Researcher: The target is TrkA, a regulatory protein of the Trk potassium uptake system. Where does the minibinder sit on it?

Target sequence: MRYLIVGCGRVGSTLALRLARAGHDVTVVDESSTAFRRVGRDFPGKLVLGTGIDVDVLRRAGADSADGFAAVTQGDNRNIMAALIAQQHFKIKRVVARIYDPERSYMYRDFGISTVCPTTVGARLIANALVEEHYQSLLFDRADVEIVEHTVNAESAGRKVQELTVPDKTQVTLVVRAQRSIIPTPDLRLEAGDQIVAIVRSEVVEEYRRLFNAPLAKAV

Starting binder sequence: SLTKTEQIQKLLSQFLASDSLAEKVKYLIEMVKLHKEKGVKNLSNYHPFAEYLRDNVKSEETKKIIASLAKKYSGNDADNILKMFNELLSYLQ

In silico complex, binder last:
């Protein structure tokens, strides 16, 4: 697949290297030629000097044939405008913009732009680490389903995986025991200290916590 | 029948495709009105459109006018944003 990344800062260079390592064709655009040093001498992709809000720069970077586009500069305004040009002028199918101000995110949805807000993600992850010792709600980008991770306590030990399973509501997908990953059968018995990964509908997350003695702290 | 969000997305596409600065500003005014009708109180996301217009016009006089209006109308409510774009449209006509 062909990807175009605007911004070769810490996030942009990391993204570029990850996508290139996965075998994709990657082009990186940045206004500063010194920023390109972050991807290293062995970067197999293309580097284009210029601004991501200049149509001629984006065309030279291959926007006419790109499968995906990411705007990850330090400026929210520039990221949004670059993403809008990529989506509306170049008709790129998958467009994502990084933004820092979470209070603006719903208007970007009305513009038809997918956004990632590191401030919101980072704050949620840190809050979960501070507050929840035995239960951690992982970010899942579907509105009605959560992926949760929690530890089996002594009260839940000995229960079968099927006792945590409710059709269309909850499903245990992974059990980690003594550093070994288990794709569980319904009859697998849980042990204290097991790490559980489950898919849970948002409407039953609190019931799931209560039934299995997970900490009751809510995500903020 | 288009939802307000679909109408905004169509106006955005027309804004980007237009070769006329005056037409672009008219599309922005319609988008702001639709967001106001949706109950959006903070319309700060329209300031980037003014920056985009300033950076993409060739006339230095027009660049200065857009910059001046953006400074004059720095508020984020719909009335402030509409005043900015309506005054810009008046200048262009």
């Amino acid at each position: 697949m062909r990807y175009l990344i605007v911004g070769c800062g810490r996030v942009g260079s990391t993204l570029a290297l990850r996508l290139a390592r996965a075998g994709h064709d990657v082009t990186v655009v940045d206004e500063s030629s010194t920023a390109f040093r972050r991807v290293g001498r062995d970067f197999p992709g293309k580097l284009v000097l210029g601004t991501g809000i200049d149509v001629d720069v984006l065309r030279r970077a291959g926007a006419d044939s790109a499968d995906g586009f990411a705007a990850v500069t330090q400026g929210d305004n520039r990221n949004i405008m670059a993403a809008l040009i990529a989506q509306q002028h170049f008709k790129i199918k998958r467009v994502v913009a990084r933004i820092y101000d979470p209070e603006r995110s719903y208007m970007y949805r009305d513009f038809g732009i997918s956004t990632v807000c590191p401030t919101t993600v980072g704050a949620r992850l840190i809050a979960n680490a501070l507050v929840e010792e035995h239960y951690q709600s992982l970010l899942f980008d579907r509105a009605d389903v959560e992926i949760v991770e929690h530890t089996v306590n002594a009260e839940s030990a000995g229960r079968k995986v099927q006792e945590l399973t409710v059709p269309d509501k909850t499903q245990v997908t992974l059990v980690v025991r003594a550093q070994r990953s288990i794709i569980p059968t319904p009859d697998l018995r849980l042990e204290a200290g097991d790490q559980i990964v489950a898919i849970v509908r948002s409407e039953v997350v609190e019931e799931y916590r209560r039934l299995f003695n997970a900490p009751l702290a809510k995500a903020v | 029948s288009l939802t307000k969000t679909e109408q905004i997305q169509k106006l955005l596409s027309q804004f980007l495709a237009s070769d006329s600065l005056a037409e672009k500003v008219k599309y922005l005014i319609e988008m702001v009105k639709l967001h106001k009708e949706k109950g959006v109180k903070n319309l700060s996301n329209y300031h980037p459109f003014a920056e985009y217009l300033r950076d993409n016009v060739k006339s230095e006089e027009t660049k200065k006018i857009i910059a001046s209006l953006a400074k004059k109308y720095s508020g984020n409510d719909a009335d402030n944003i509409l005043k900015m774009f309506n005054e810009l449209l008046s200048y262009l006509q």

Modeller: On a mostly helical surface, where the target's Met81, Leu84, Met107 and Phe111 form a hydrophobic patch bordered by polar residues such as Asn77 and Asp110. Every structure and binding outcome here comes from computation, and none from measurement.

Researcher: The binder's Val40, in a loop, rests against target Tyr106 and Met107. Does V40K impair binding?

Modeller: No, predicted binding is left intact. Lysine keeps the Tyr106 contact and loses Met107, which suggests that this position needn't touch both. The starting design remains the incumbent, our best so far.

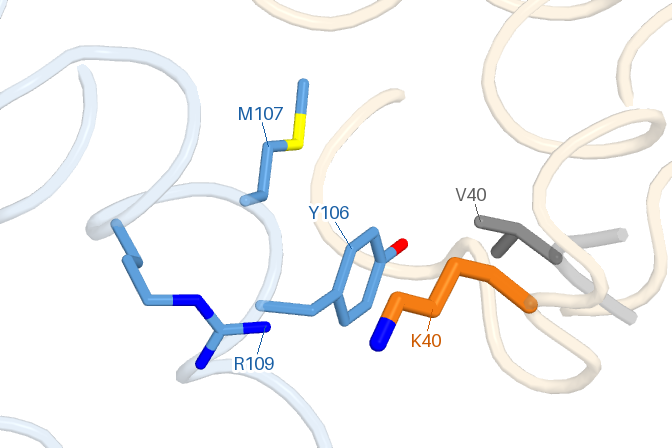
V40K beside target Tyr106, Met107 and Arg109, with the old side chain gray, the new one orange and target residues blue. Only one of the repeated predictions is pictured each time, with dashes for its possible hydrogen bonds; the text goes by what most predictions agree on, which may be fewer bonds.

Researcher: Glu51, in the binder's third helix, hydrogen-bonds to target Asn77. How does the E51D candidate fare?

Modeller: About equally in the predictions, so it isn't kept. The shorter aspartate loses Asn77 and only grazes target Ile53. Binder Asn56 gains a hydrogen bond to the Ile53 backbone, perhaps compensating.

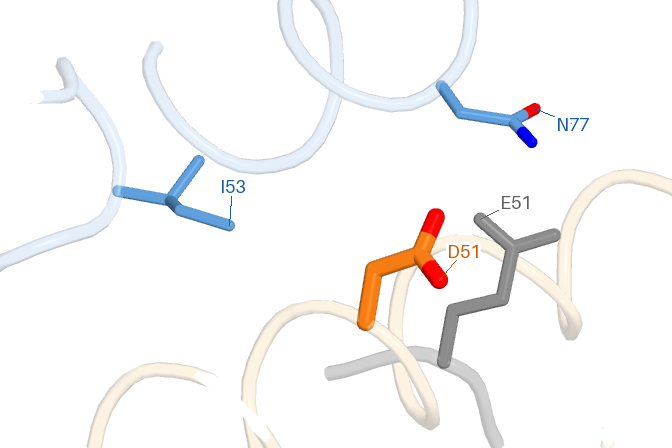
E51D with target Ile53 and Asn77.

Researcher: Leu16, in the binder's first helix, lies against target Leu84 and Gln88. What's L16F likely to do to binding?

Modeller: Likely enhance it, by a large predicted margin. Phenylalanine keeps both contacts and reaches target Met81 and Ile85, so the larger ring probably covers hydrophobic surface that leucine leaves open. Elsewhere, binder Ser44 gains hydrogen bonds to target Asn77, while binder Glu51 trades its bond there for a salt bridge with target Arg78. This becomes the incumbent.

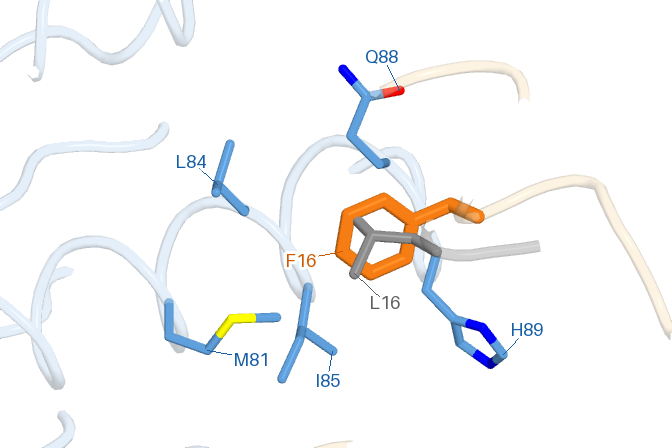
L16F with target Met81, Leu84, Ile85, Gln88 and His89.

Researcher: Tyr27, in the binder's second helix, makes no lasting contact with the target. Does Y27F reduce affinity?

Modeller: No, it leaves predicted affinity about as it is. Phenylalanine doesn't engage the target either, so the missing hydroxyl presumably matters little. Binder Gln9 gains a hydrogen bond to the backbone of target Arg109, without evident benefit. The incumbent stays.

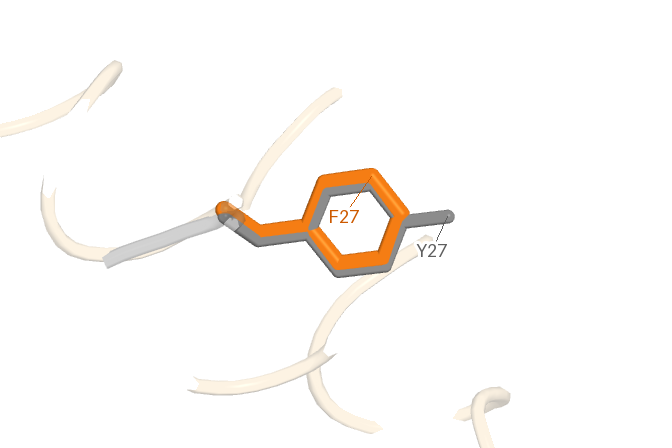
Y27F, with no target residue near enough to draw.

Researcher: In the incumbent, Asn45 on the third helix touches target Asn77, Met107 and Phe111. Would N45M help or hurt?

Modeller: Help, according to the predictions. Methionine settles against target Met107, Tyr108 and Phe111. A flexible, nonpolar side chain probably suits those greasy neighbours better than an amide, which is costly to pull away from water. N45M is carried forward with L16F.

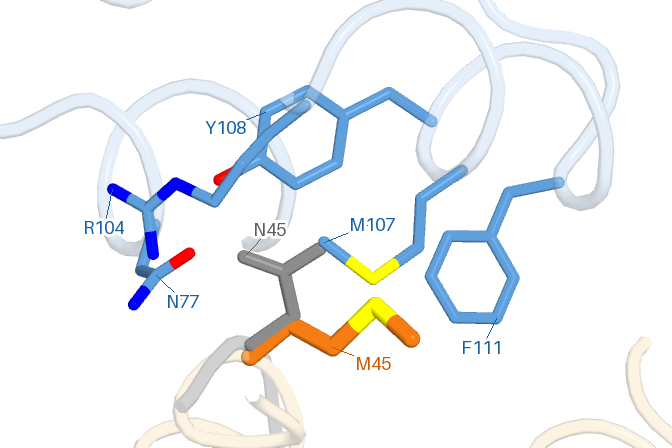
N45M with target Asn77, Arg104, Met107, Tyr108 and Phe111.

Researcher: Pro48, a turn along that binder helix, contacts target Asn77 and Met81. Any binding penalty from P48E?

Modeller: None; it's a predicted bonus, and the mutation joins the incumbent. Glutamate keeps those contacts and adds a salt bridge to target Arg78. Binder Asp55 now meets target Ile53, while binder Ser44 loses its backbone hydrogen bond to Asn77. The gain could come from the charge, or from removing proline, which constrains the backbone and lacks an amide hydrogen.

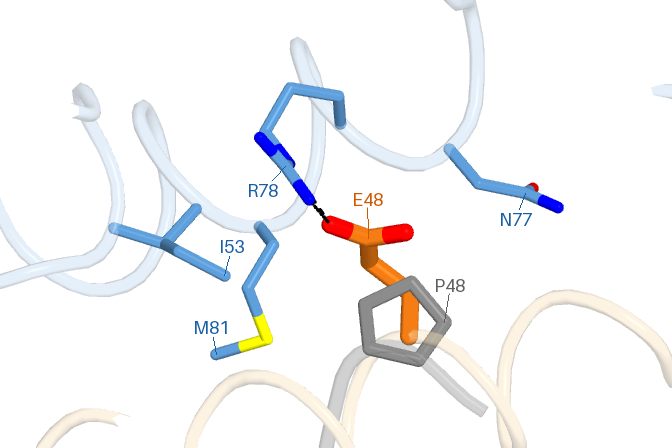
P48E with target Ile53, Asn77, Arg78 and Met81.

Researcher: Thr5, in the binder's first helix, touches and hydrogen-bonds to target Asp110. Does T5R impair binding?

Modeller: No, modelled binding is about the same. Arginine forms a salt bridge with Asp110 but also approaches the positive target Arg109, so attraction and repulsion may cancel. Binder Asp55 also slips off target Ile53. Threonine stays.

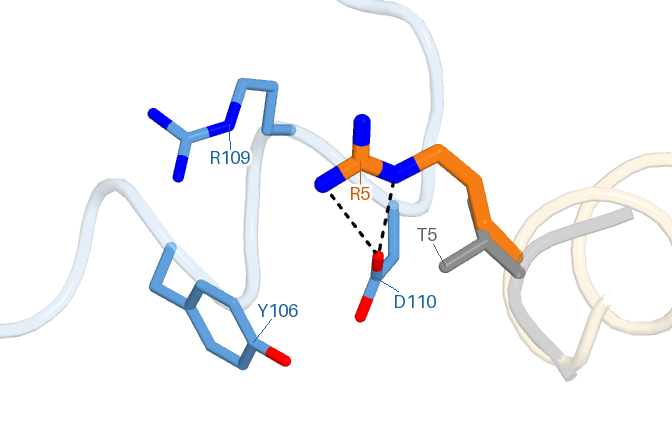
T5R with target Tyr106, Arg109 and Asp110.

Researcher: Asp55, in the binder's third helix, leans on target Ile53. How does D55E fare against the incumbent?

Modeller: About equally, as computed, so it isn't adopted. Glutamate keeps Ile53 and reaches target Thr51, but brings its negative charge near target Asp54. That may offset the added contacts, which include a hydrogen bond from binder Asn42 to target Arg104.

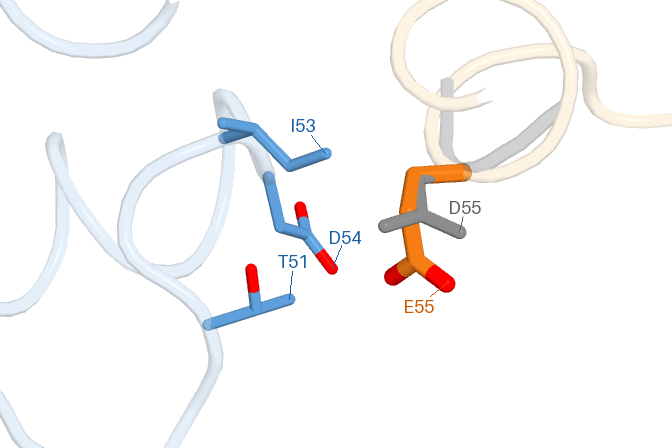
D55E with target Thr51, Ile53 and Asp54.

Researcher: Ser13, in the binder's first helix, just brushes target Gln88. What's S13A likely to do?

Modeller: Likely nothing, the predictions say, and serine stays. Alanine makes the same glancing contact, as might be expected of a peripheral position. Binder Val40 and Asp55 lose touch with target Tyr106 and Ile53, respectively, at no apparent cost.

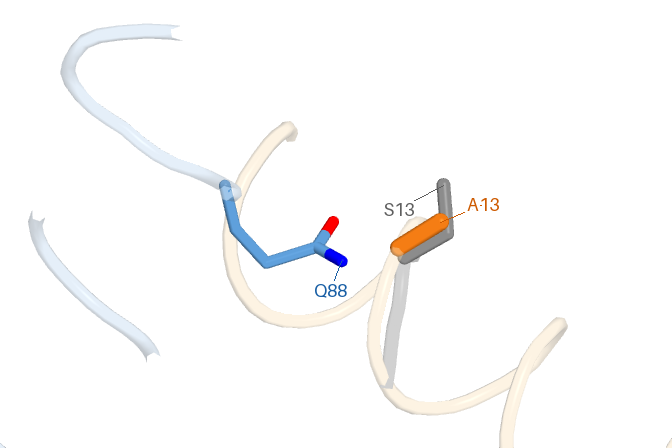
S13A with target Gln88.

Researcher: Back to binder Glu48, which touches target Asn77 and Met81 and pairs with target Arg78. Does E48A reduce affinity?

Modeller: No, computed affinity is essentially unchanged. Alanine touches only Asn77, and binder Arg54 comes close to the like-charged Arg78. The salt bridge therefore looks dispensable, and the earlier gain more plausibly reflects losing proline. The incumbent keeps glutamate.

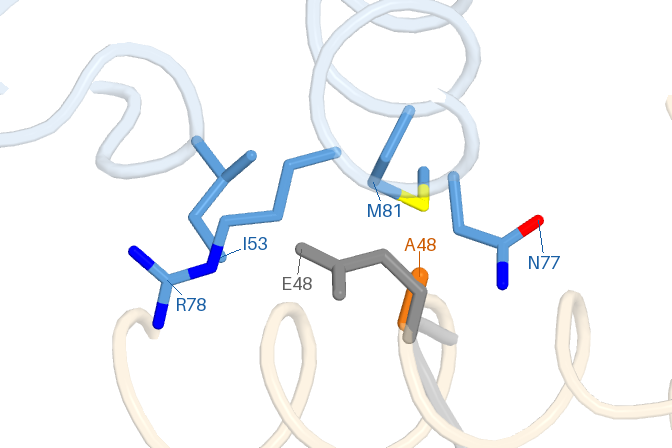
E48A with target Ile53, Asn77, Arg78 and Met81.

Researcher: Tyr52, in the binder's third helix, covers target Met81 and Ile85. Would Y52M help or hurt?

Modeller: Neither, really, in the predictions. Methionine covers the same pair, suggesting that nonpolar bulk matters more here than the ring or its hydroxyl. Binder Leu12 also picks up target Gln88, but the incumbent stands.

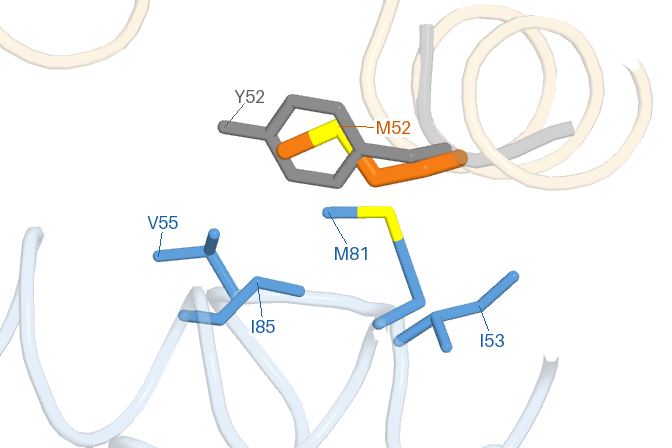
Y52M with target Ile53, Val55, Met81 and Ile85.

Researcher: Binder Thr5 again, sitting against target Asp110 and hydrogen-bonded to it. Any penalty from T5S?

Modeller: None predicted, and no bonus either. Serine preserves the hydrogen bond without the packing, so threonine's methyl group seems to add little. The mutation isn't carried forward.

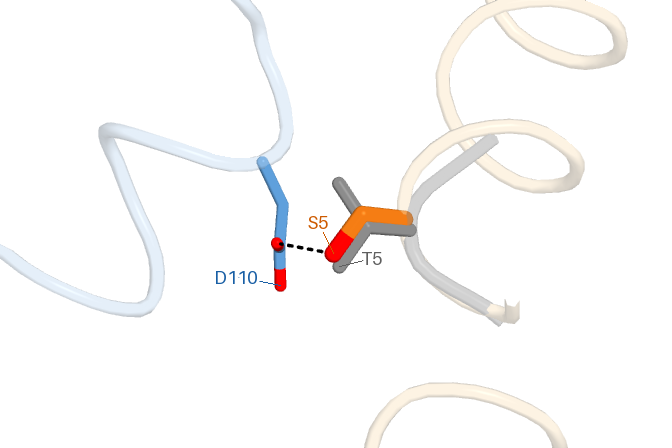
T5S with target Asp110.

Researcher: Leu12, in the binder's first helix, nestles against target Leu84 and Phe111. Does L12F impair binding?

Modeller: Yes, predicted binding is impaired, so leucine stays. Phenylalanine touches target Leu84 and Gln88 but loses Phe111. Binder Ile8 also loses Phe111, binder Leu43 leaves target Met107, and binder Val40 shifts from target Tyr106 to Met107. The ring probably fits poorly here and unsettles the surrounding packing.

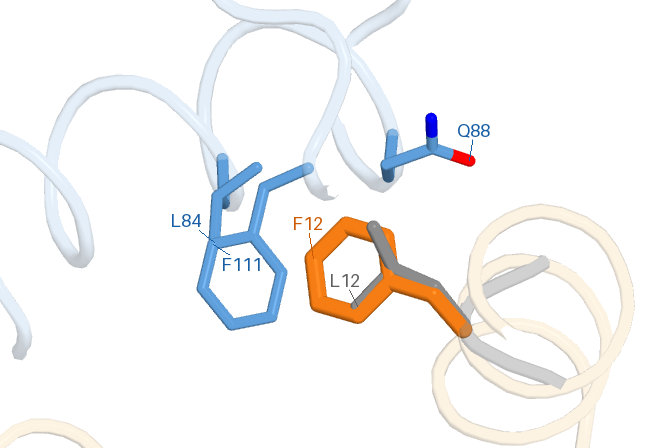
L12F with target Leu84, Gln88 and Phe111.

Researcher: The incumbent's loop residue Val40 touches target Tyr106. How does the V40A candidate fare?

Modeller: About equally, by prediction. Alanine still reaches Tyr106, though binder Met45 and Tyr46 lose target Met107. With lysine tolerated earlier, this position seems undemanding. Valine is retained.

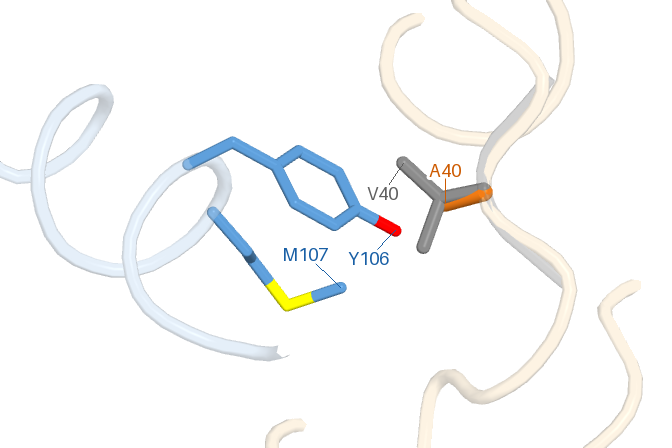
V40A with target Tyr106 and Met107.

Researcher: Lys58, in a binder loop, forms a salt bridge with target Asp56. What's K58H likely to do?

Modeller: Likely nothing to modelled binding. Histidine has no consistent target contact, and binder Val40 loses target Tyr106. The bridge may be worth little because water competes for charges at an interface's edge. The incumbent is unchanged.

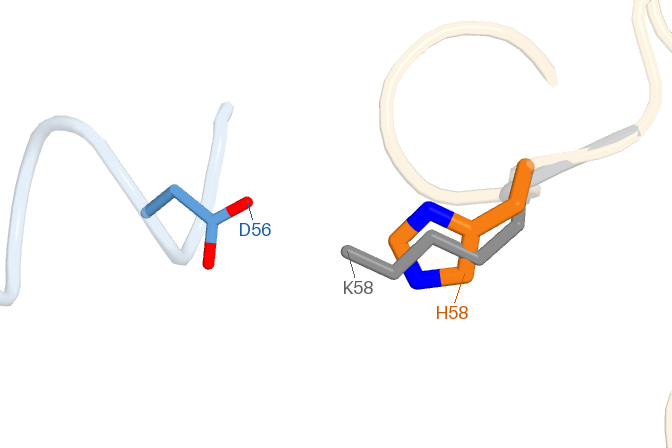
K58H with target Asp56.

Researcher: Which design is best overall?

Modeller: The one combining L16F, N45M and P48E. It is predicted to bind far better than the start, and its interface is modelled with confidence.

Its sequence: SLTKTEQIQKLLSQFFASDSLAEKVKYLIEMVKLHKEKGVKNLSMYHEFAEYLRDNVKSEETKKIIASLAKKYSGNDADNILKMFNELLSYLQ

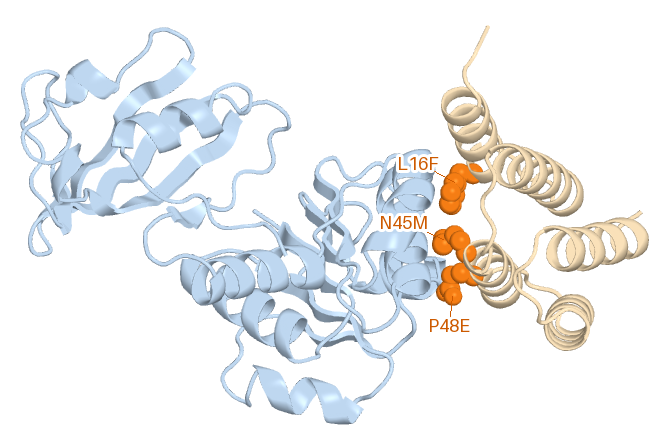
The whole final complex, with the target pale blue, the binder pale orange and the side chains from L16F, N45M and P48E as orange spheres.

Researcher: So what does this target want from a binder?

Modeller: The predictions favor well-fitted coverage of its hydrophobic patch. On the binder, that means an aromatic ring at 16 spanning target Met81, Leu84 and Ile85, a flexible nonpolar residue at 45 against target Met107 and Phe111, and leucine at 12. Either tyrosine or methionine serves at 52, and either glutamate or alanine at 48.

Binder Ile8, Met31 and Phe49 also surround target Phe111, while binder His35 and Lys38 make polar contacts with target Asp110, though no candidate tests those positions.

The predictions argue against proline at binder position 48 and phenylalanine at 12: the swap that helps so much at 16 hurts just one helical turn away. They are largely indifferent to the mutations at 5, 13, 27, 40, 51, 55 and 58, and they favor matching side-chain shape to the hydrophobic patch over adding salt bridges around its rim.